Client: How does a binder handle a helical surface where greasy side chains lie among arginines, lysines and acids? My target is a DUF86 domain-containing protein from Pseudorhizobium.

Target: MNDRLQLYLEQMEKAAREACEFTHGRDYEAFINDTRTQKAVGMTLIILGEGVTRLERDYPAVVRDHPEIEWQQIIGMRDRAARGYLTLDMNIIWETVQSSIPDLLDRLQTLRHWRRQGE

Starting minibinder: DDEEDDEEAEELLEELEEKYEEFQELIEELYETDDEEIEEEAEEVFEEIQKLALELVEKYGVDFMDVFEKYLWMAAILYVQYLAYLMRKQ

Backbone model:
């Protein structure tokens, strides 16, 4: 398998895992009062969205073949983070990490497994 | 007028590259010191990278992929790696 594809997927999976780790054991009140964690999570969303953009550019078949992943929603989060929206709506950031990122992490791990093995 | 815009975009791209290099140095210093003042400075430089990248795309029409892939994404990776290092150290 192409080493570049594996690098993109590995970096995306790591970013998704770190978003979960940064928020693990925290409730919403702890999150909203912890600026370092908010910024760290925002940056993982930038990494994820840019990873999707790179996949669409370099490996469009991978994006097309895996519609179970909400590729455009991830790009939308990157666009918001790049515009500094983190100061505007931490509720959306929190909800994304709590409800969407764990599923994305699982799907990325599955995708990396199949692509690494060619199966 | 179009020629002036091209020169302005090139100056911003040079500034963006300089800010990215500054950010790399601050992150390297953070691994050695974990100094809150250096971390605040790194965050300010990252915000400058974001602003420069956005201005290049929205005002001067620079390709979004060229700016985010080369500078913002790499800067975000560096910072997240440092923050993850800190959390494991605690």
């Amino acid at each position: 398998m192409n080493d570049r594809l594996q690098l993109y997927l590995e970096q995306m999976e790591k970013a998704a895992r770190e978003a979960c780790e940064f928020t693990h054991g925290r409730d919403y009140e702890a999150f909203i009062n912890d600026t370092r964690t908010q910024k760290a999570v925002g940056m993982t969303l930038i990494i994820l969205g840019e990873g999707v953009t790179r996949l669409e550019r370099d490996y469009p078949a991978v994006v097309r073949d895996h519609p179970e992943i909400e590729w455009q929603q991830i790009i939308g989060m990157r666009d918001r983070a790049a515009r500094g929206y983190l100061t505007l709506d931490m509720n959306i950031i929190w909800e994304t990490v709590q409800s969407s990122i764990p599923d994305l992490l699982d799907r990325l791990q599955t995708l990396r497994h199949w692509r690494r093995q060619g199966e | 007028d179009d020629e002036e815009d091209d020169e302005e975009a090139e100056e911003l791209l040079e500034e963006l590259e300089e800010k990215y290099e500054e950010f790399q140095e601050l992150i390297e210093e953070l691994y050695e010191t974990d100094d809150e003042e250096i971390e605040e400075e790194a965050e300010e430089v990252f915000e400058e990278i974001q602003k420069l990248a956005l201005e290049l795309v929205e005002k001067y029409g620079v390709d979004f992929m060229d700016v985010f892939e080369k500078y913002l994404w790499m800067a975000a990776i560096l910072y997240v790696q440092y923050l993850a290092y800190l959390m494991r150290k605690q």

Consultant: Every structure and binding outcome here is computed, not measured. Each step is compared with the incumbent, the best design so far. Mutated residues are the binder's, and their contact partners are the target's.

Client: What about glycine in place of Leu83, phenylalanine in place of Ala84, leucine in place of Met87 and glutamate in place of Arg88? The originals touch Glu18, Phe22, Arg36, Ala40 and, faintly, Glu21.

Consultant: That comes out behind in the prediction, with no reliable pose. Glycine may cost both packing and helix stability.

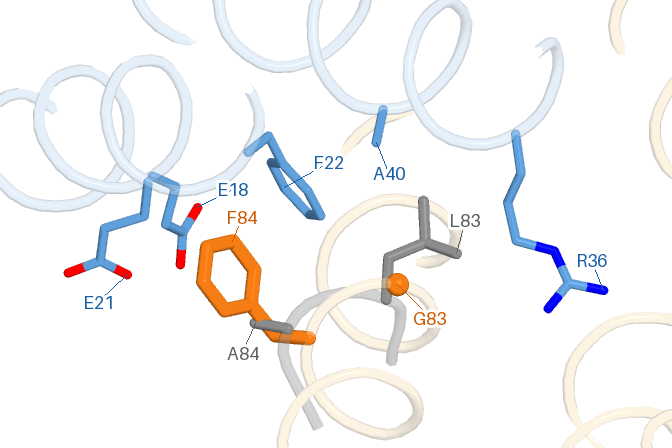
Phe84 and Gly83 near target Glu18, Phe22 and Arg36, with old side chains gray, new ones orange and target residues blue. Here and below, any dashes link polar atoms that lie close in one sampled model; only those that persist from model to model count as bonds in the text.

Client: Tyrosine in place of Leu54, which touches Arg83, and asparagine in place of Met65, which touches Thr53, Arg54 and Arg57?

Consultant: The pair is predicted to be tolerated, but is not kept. Tyr54 hydrogen-bonds to Arg83, perhaps offsetting Asn65's sparser contacts.

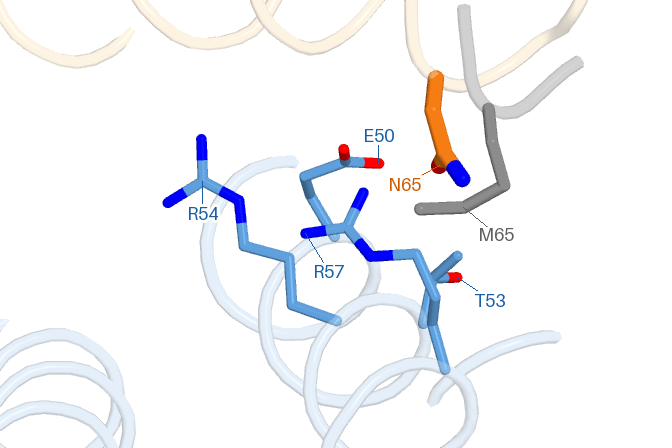
Asn65 near target Glu50 and Thr53.

Client: Arginine in place of Trp73, and leucine in place of Gln81? The tryptophan covers Gln11, Ile47, Glu50 and Arg54 and hydrogen-bonds to Ile47's backbone; the glutamine grazes Lys14.

Consultant: They are expected to reduce affinity. No dependable pose emerges, plausibly because arginine cannot replace that broad ring.

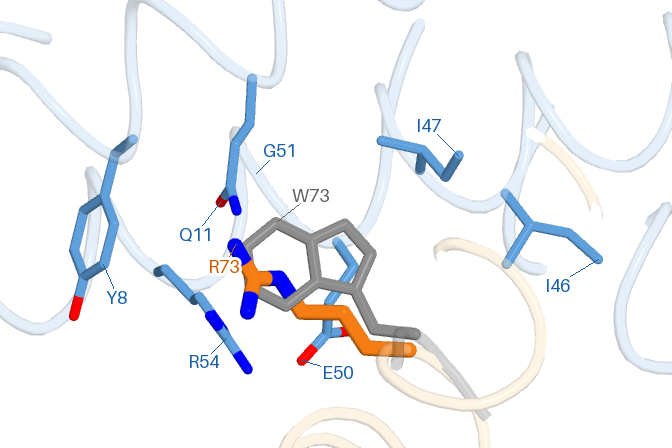
Arg73, overlaid on the earlier pose, near target Ile47, Glu50 and Arg54.

Client: Valine in place of Met65, against Thr53, Arg54 and Arg57?

Consultant: Predicted affinity is about level, so the incumbent stays. Valine hardly reaches the target, suggesting that methionine's packing is dispensable.

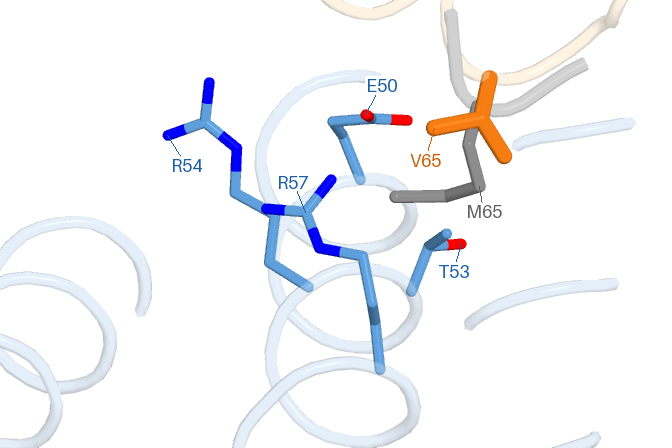
Val65 near target Thr53 and Arg57.

Client: Aspartate in place of Val57, which has no steady partner?

Consultant: A large predicted gain makes this the incumbent. Asp57 only brushes Arg83, while binder Glu47 gains a salt bridge to Lys39 and binder Glu58 loses one to Arg83. Negative charge may suit this arginine-rich area, though direct contacts hardly explain the size.

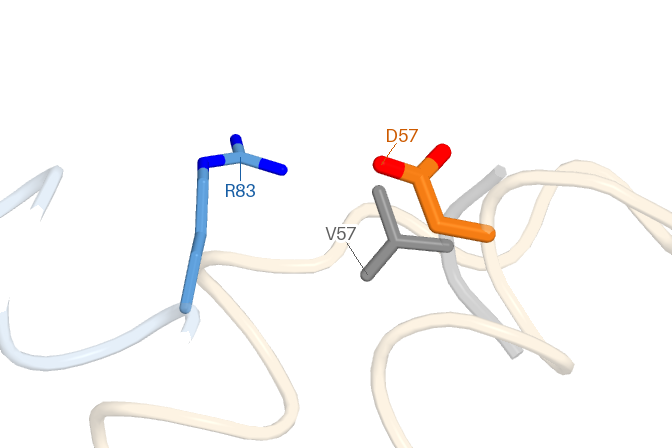
Asp57 near target Arg83, with the old binder overlaid on the new pose.

Client: Methionine in place of Glu69, near the like-charged Glu50, and lysine in place of Ala84, now grazing Glu18 and Phe22?

Consultant: This comes out far behind in the prediction. Met69 meets Ile46 and Glu50, and Lys84 pairs with Glu18. Both look reasonable, so packing lost elsewhere, including binder Phe46 against Ile46, may matter.

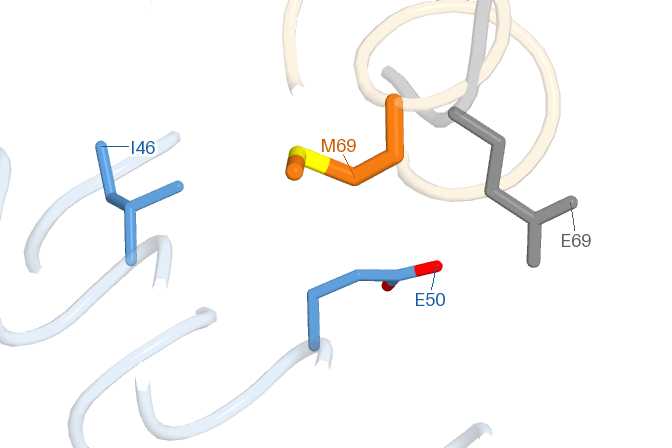
Met69 near target Ile46 and Glu50.

Client: Phenylalanine in place of Leu83, which lies on Phe22 and Ala40, again with lysine in place of Ala84?

Consultant: Together they are expected to enhance affinity, and both are kept. Phe83 additionally reaches Arg36 and Thr37; Lys84 rests on Phe22 and pairs with Glu18, despite nearby Lys14. The larger ring probably fills this patch better.

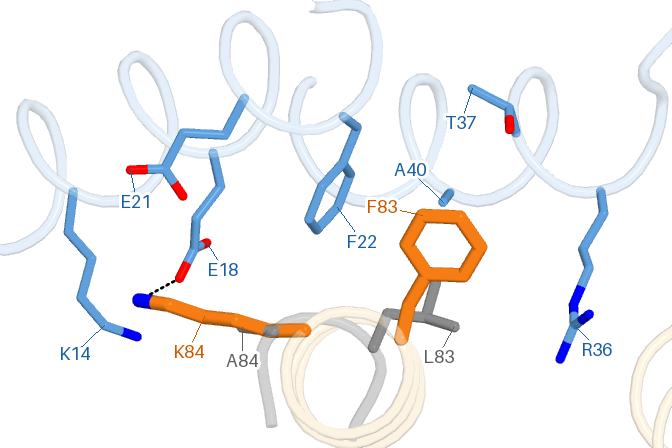
Phe83 and Lys84 near target Glu18, Phe22, Arg36 and Thr37.

Client: Arginine in place of Met65, now skimming Glu50, Arg78 and Asp79?

Consultant: That is a predicted loss. Arg65 touches Thr53 but sits near Arg57, suggesting charge repulsion in this pose.

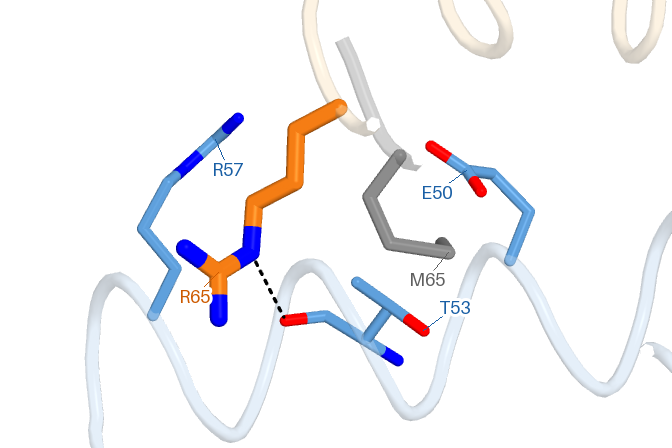
Arg65 near target Thr53 and Arg57, with the old binder overlaid on the new pose.

Client: Leucine in place of Gln50, asparagine in place of Leu54, tyrosine in place of Leu72 and valine in place of Ile77? Gln50 hydrogen-bonds to the backbone of Ala81 and Ala82; the others respectively touch Arg83, Ala82 (lightly) and Ile47.

Consultant: This step is predicted to be very damaging. Tyr72 packs against Ile46 and Ala82, but Leu50 cannot make those hydrogen bonds and Asn54 loses contact. Either loss might contribute.

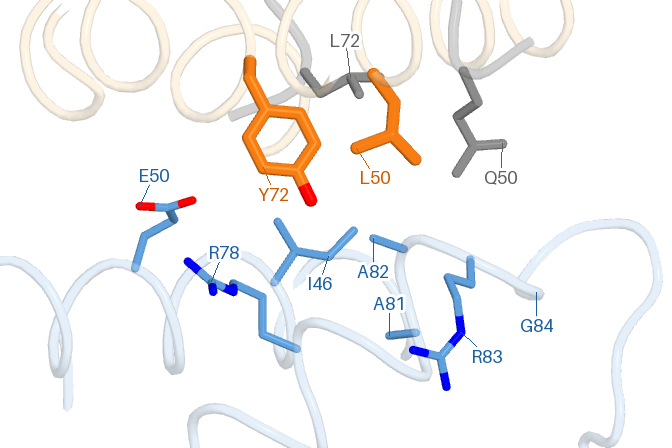
Leu50 and Tyr72 near target Ile46, Ala81 and Ala82.

Client: Isoleucine in place of Ala53, alanine in place of Leu54, arginine in place of Met65 and methionine in place of Glu69? Ala53 lacks a partner, Leu54 touches Arg83, Met65 skims the surface and Glu69 abuts Glu50.

Consultant: The set is predicted to be advantageous and becomes the incumbent. Ile53 grazes Ala82, Ala54 meets target Leu86, Met69 lies on Arg78, and Arg65 pairs with Asp79, though near Arg78. Relieving repulsion at Glu50 may help. Arg65 and Met69 each appear in earlier losing steps, so their surroundings seem to matter.

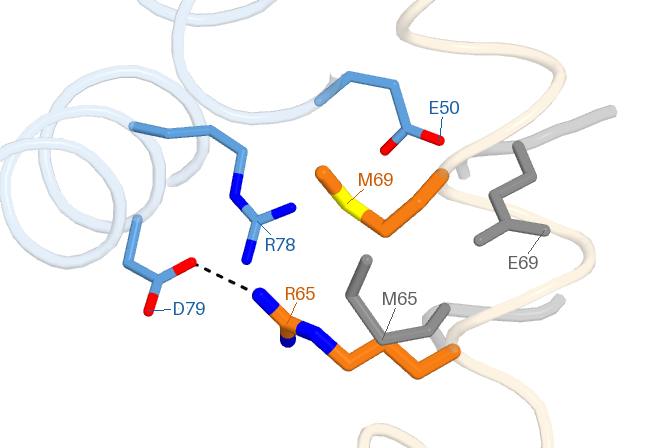
Arg65 and Met69 near target Glu50, Arg78 and Asp79.

Client: Phenylalanine in place of Ala76, nestled against Met43, Ile46 and Ile47?

Consultant: The predicted loss is large. Phe76 misses Ile47, and binder Arg65 loses its salt bridge. The ring probably wedges the helices apart.

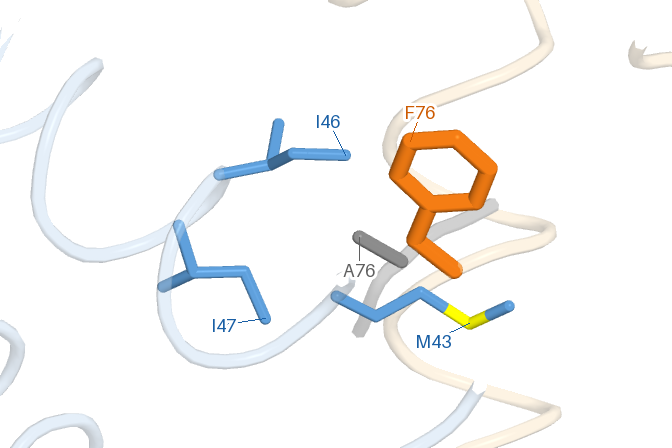
Phe76 near target Met43, Ile46 and Ile47.

Client: Methionine in place of Glu39, which forms a salt bridge with Arg36?

Consultant: It is predicted to be neutral and is not adopted. Met39 still touches Arg36, and binder Glu36 takes up the bridge, perhaps compensating.

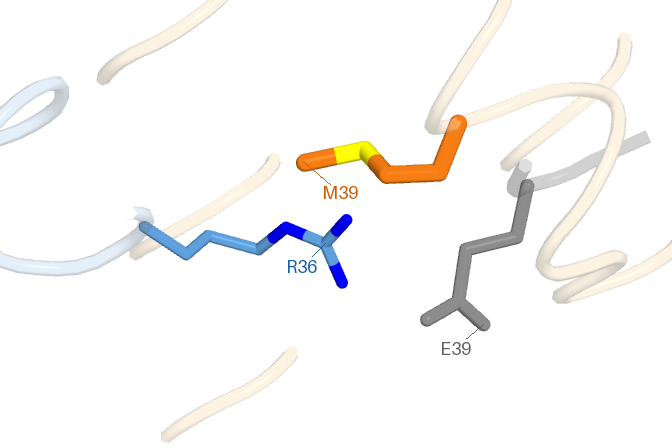
Met39 near target Arg36.

Client: Tryptophan in place of Phe46, aspartate in place of Met69, glutamate in place of Leu72 and aspartate in place of binder Leu86? The originals touch Lys39, Met43, Arg78, Ile46, Ala82 and, faintly, Arg36.

Consultant: These are expected to reduce affinity sharply, leaving no credible pose. Burying acids where nonpolar side chains pack is probably costly.

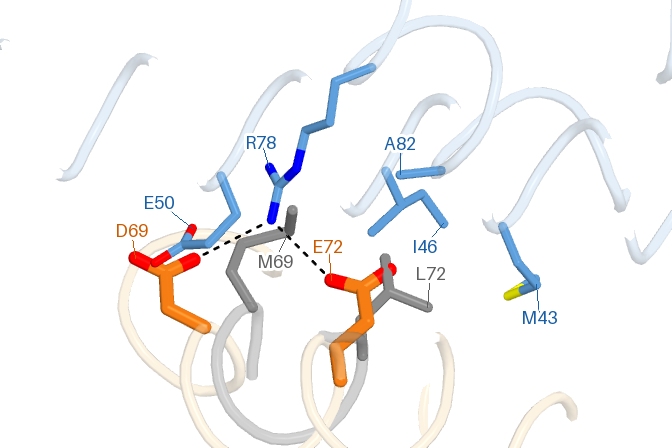
Glu72 and Asp69 near target Ile46, Glu50 and Arg78.

Client: Leucine in place of Phe83, which spans Phe22, Arg36, Thr37 and Ala40?

Consultant: The reversal falls far behind in the prediction. Leucine misses Thr37, and binder Glu43 loses its bridge to Arg36. This single mutation isolates the ring's value, which may include positioning Arg36.

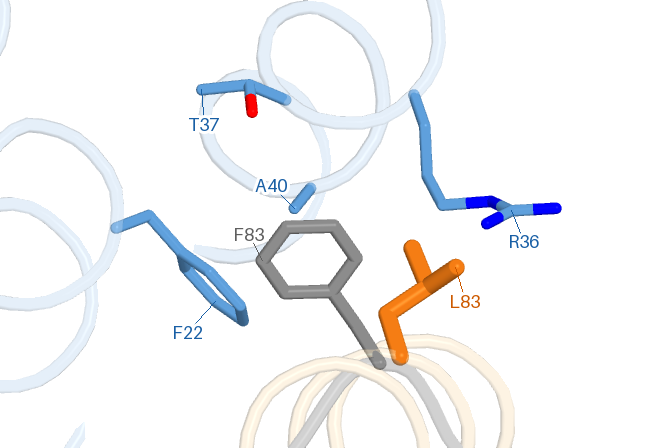
Leu83 near target Phe22, Arg36, Thr37 and Ala40.

Client: Aspartate in place of Ala54, glutamine in place of Met69, leucine in place of Tyr79 and leucine in place of Phe83? Tyr79 covers Lys39, Ala40 and Met43; the others touch target Leu86, Arg78 and the Phe22 patch.

Consultant: A heavy loss is predicted, with no trustworthy pose. Losing Phe83 probably contributes; the other effects cannot be separated.

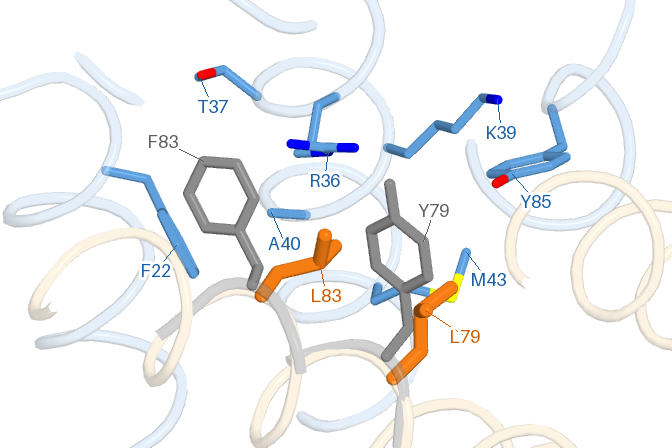
Leu83 and Leu79 near target Phe22, Ala40 and Met43.

Client: Serine in place of Ala54, glutamate in place of Leu72, lysine in place of Ala76 and alanine in place of Tyr79? The originals' partners include target Leu86, Met43, Ile46 and Ile47.

Consultant: This is predicted to be severely damaging. The binder finds no convincing placement, plausibly because charges now face the target's greasy center.

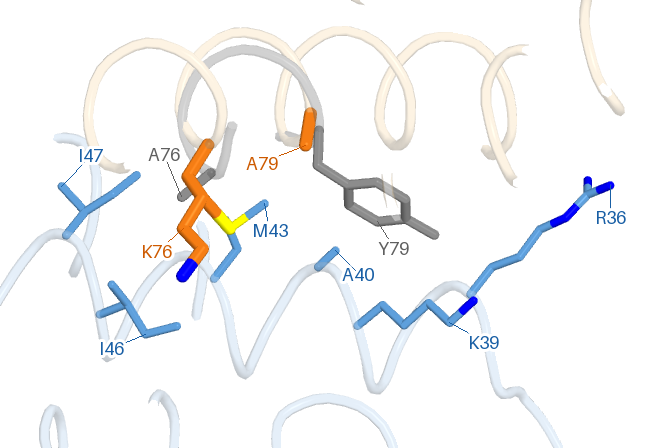
Lys76 and Ala79 near target Met43, Ile46 and Ile47.

Client: Valine in place of Ile53, glutamine in place of Tyr79, leucine in place of Phe83 and arginine in place of Lys84? Ile53 grazes Ala82, the rings flank Ala40, and Lys84 pairs with Glu18.

Consultant: Expected affinity drops steeply. The pose shifts: Arg84 pairs with Glu21, Gln79 scarcely reaches Lys39 and Met43, and Val53 loses contact. Removing both rings likely loosens the fit.

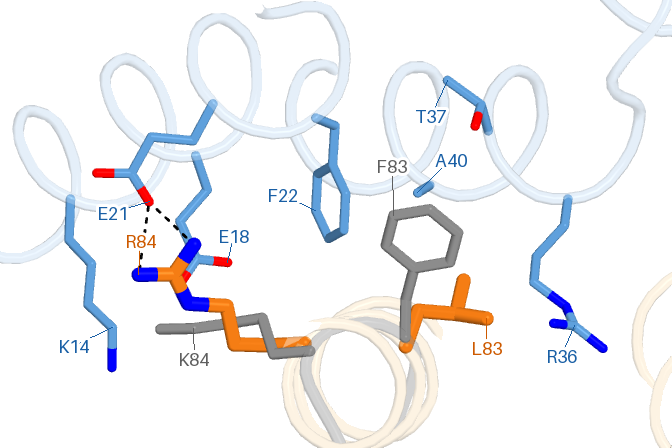
Leu83 and Arg84 near target Glu18, Glu21 and Phe22.

Client: Tryptophan in place of Arg65, tyrosine in place of Met69, leucine in place of Ile77 and valine in place of Tyr79? The originals respectively meet Asp79, Arg78, Ile47 and the Met43 patch.

Consultant: The prediction puts this far behind. Trp65 covers Arg78, Asp79 and Ala82, Tyr69 meets Glu50 and Arg54, Leu77 retains Ile47, and Val79 keeps only Met43. The added bulk apparently cannot repay the lost salt bridges and packing.

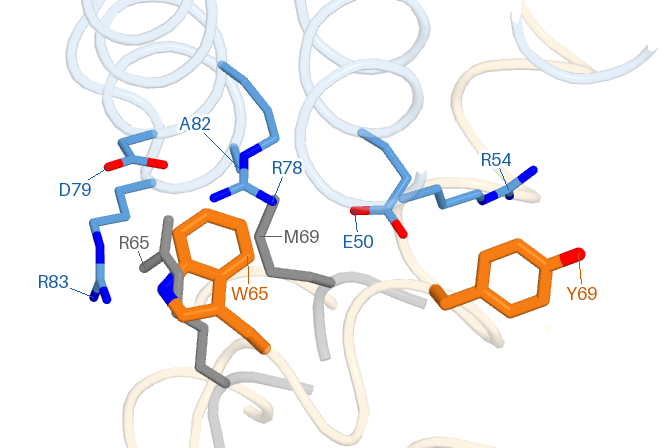
Trp65 and Tyr69 near target Glu50, Arg54, Arg78 and Asp79.

Client: Which design is best overall?

Consultant: The one carrying Ile53, Ala54, Asp57, Arg65, Met69, Phe83 and Lys84, far ahead of the start in the prediction: DDEEDDEEAEELLEELEEKYEEFQELIEELYETDDEEIEEEAEEVFEEIQKLIAELDEKYGVDFRDVFMKYLWMAAILYVQYFKYLMRKQ

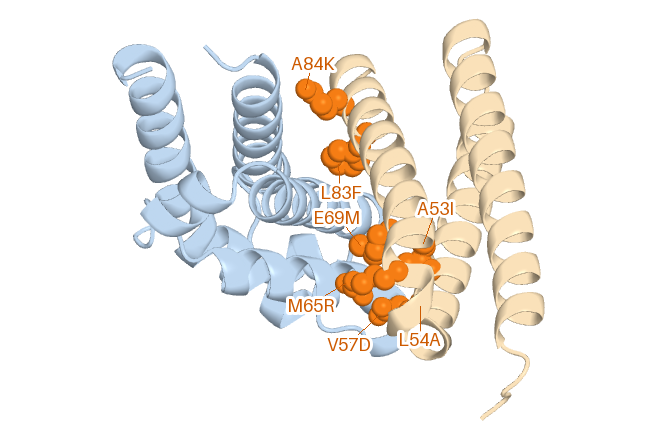
The final complex, with the target pale blue, the binder pale orange and mutated side chains as orange spheres.

Client: So what does this target want?

Consultant: The predictions favor a helix with a closely fitted nonpolar face. Binder Leu72, Trp73, Ile77, Tyr79 and Val80 surround a small Ala76, covering target Met43, Ile46 and Ile47, while an aromatic Phe83 sits beside target Phe22. Single mutations support Ala76 and Phe83; the others rest on contacts or combined mutations.

Around that face, they favor complementary charges: binder Glu39, Glu43 and Glu47 toward target Arg36 and Lys39, binder Asp57 toward Arg83, binder Arg65 toward Asp79, and binder Lys84 toward Glu18. On the binder, they disfavor bulk at 76, a smaller side chain at 83 and, less certainly, removing the rings at 73 and 79 or putting charges into the nonpolar center.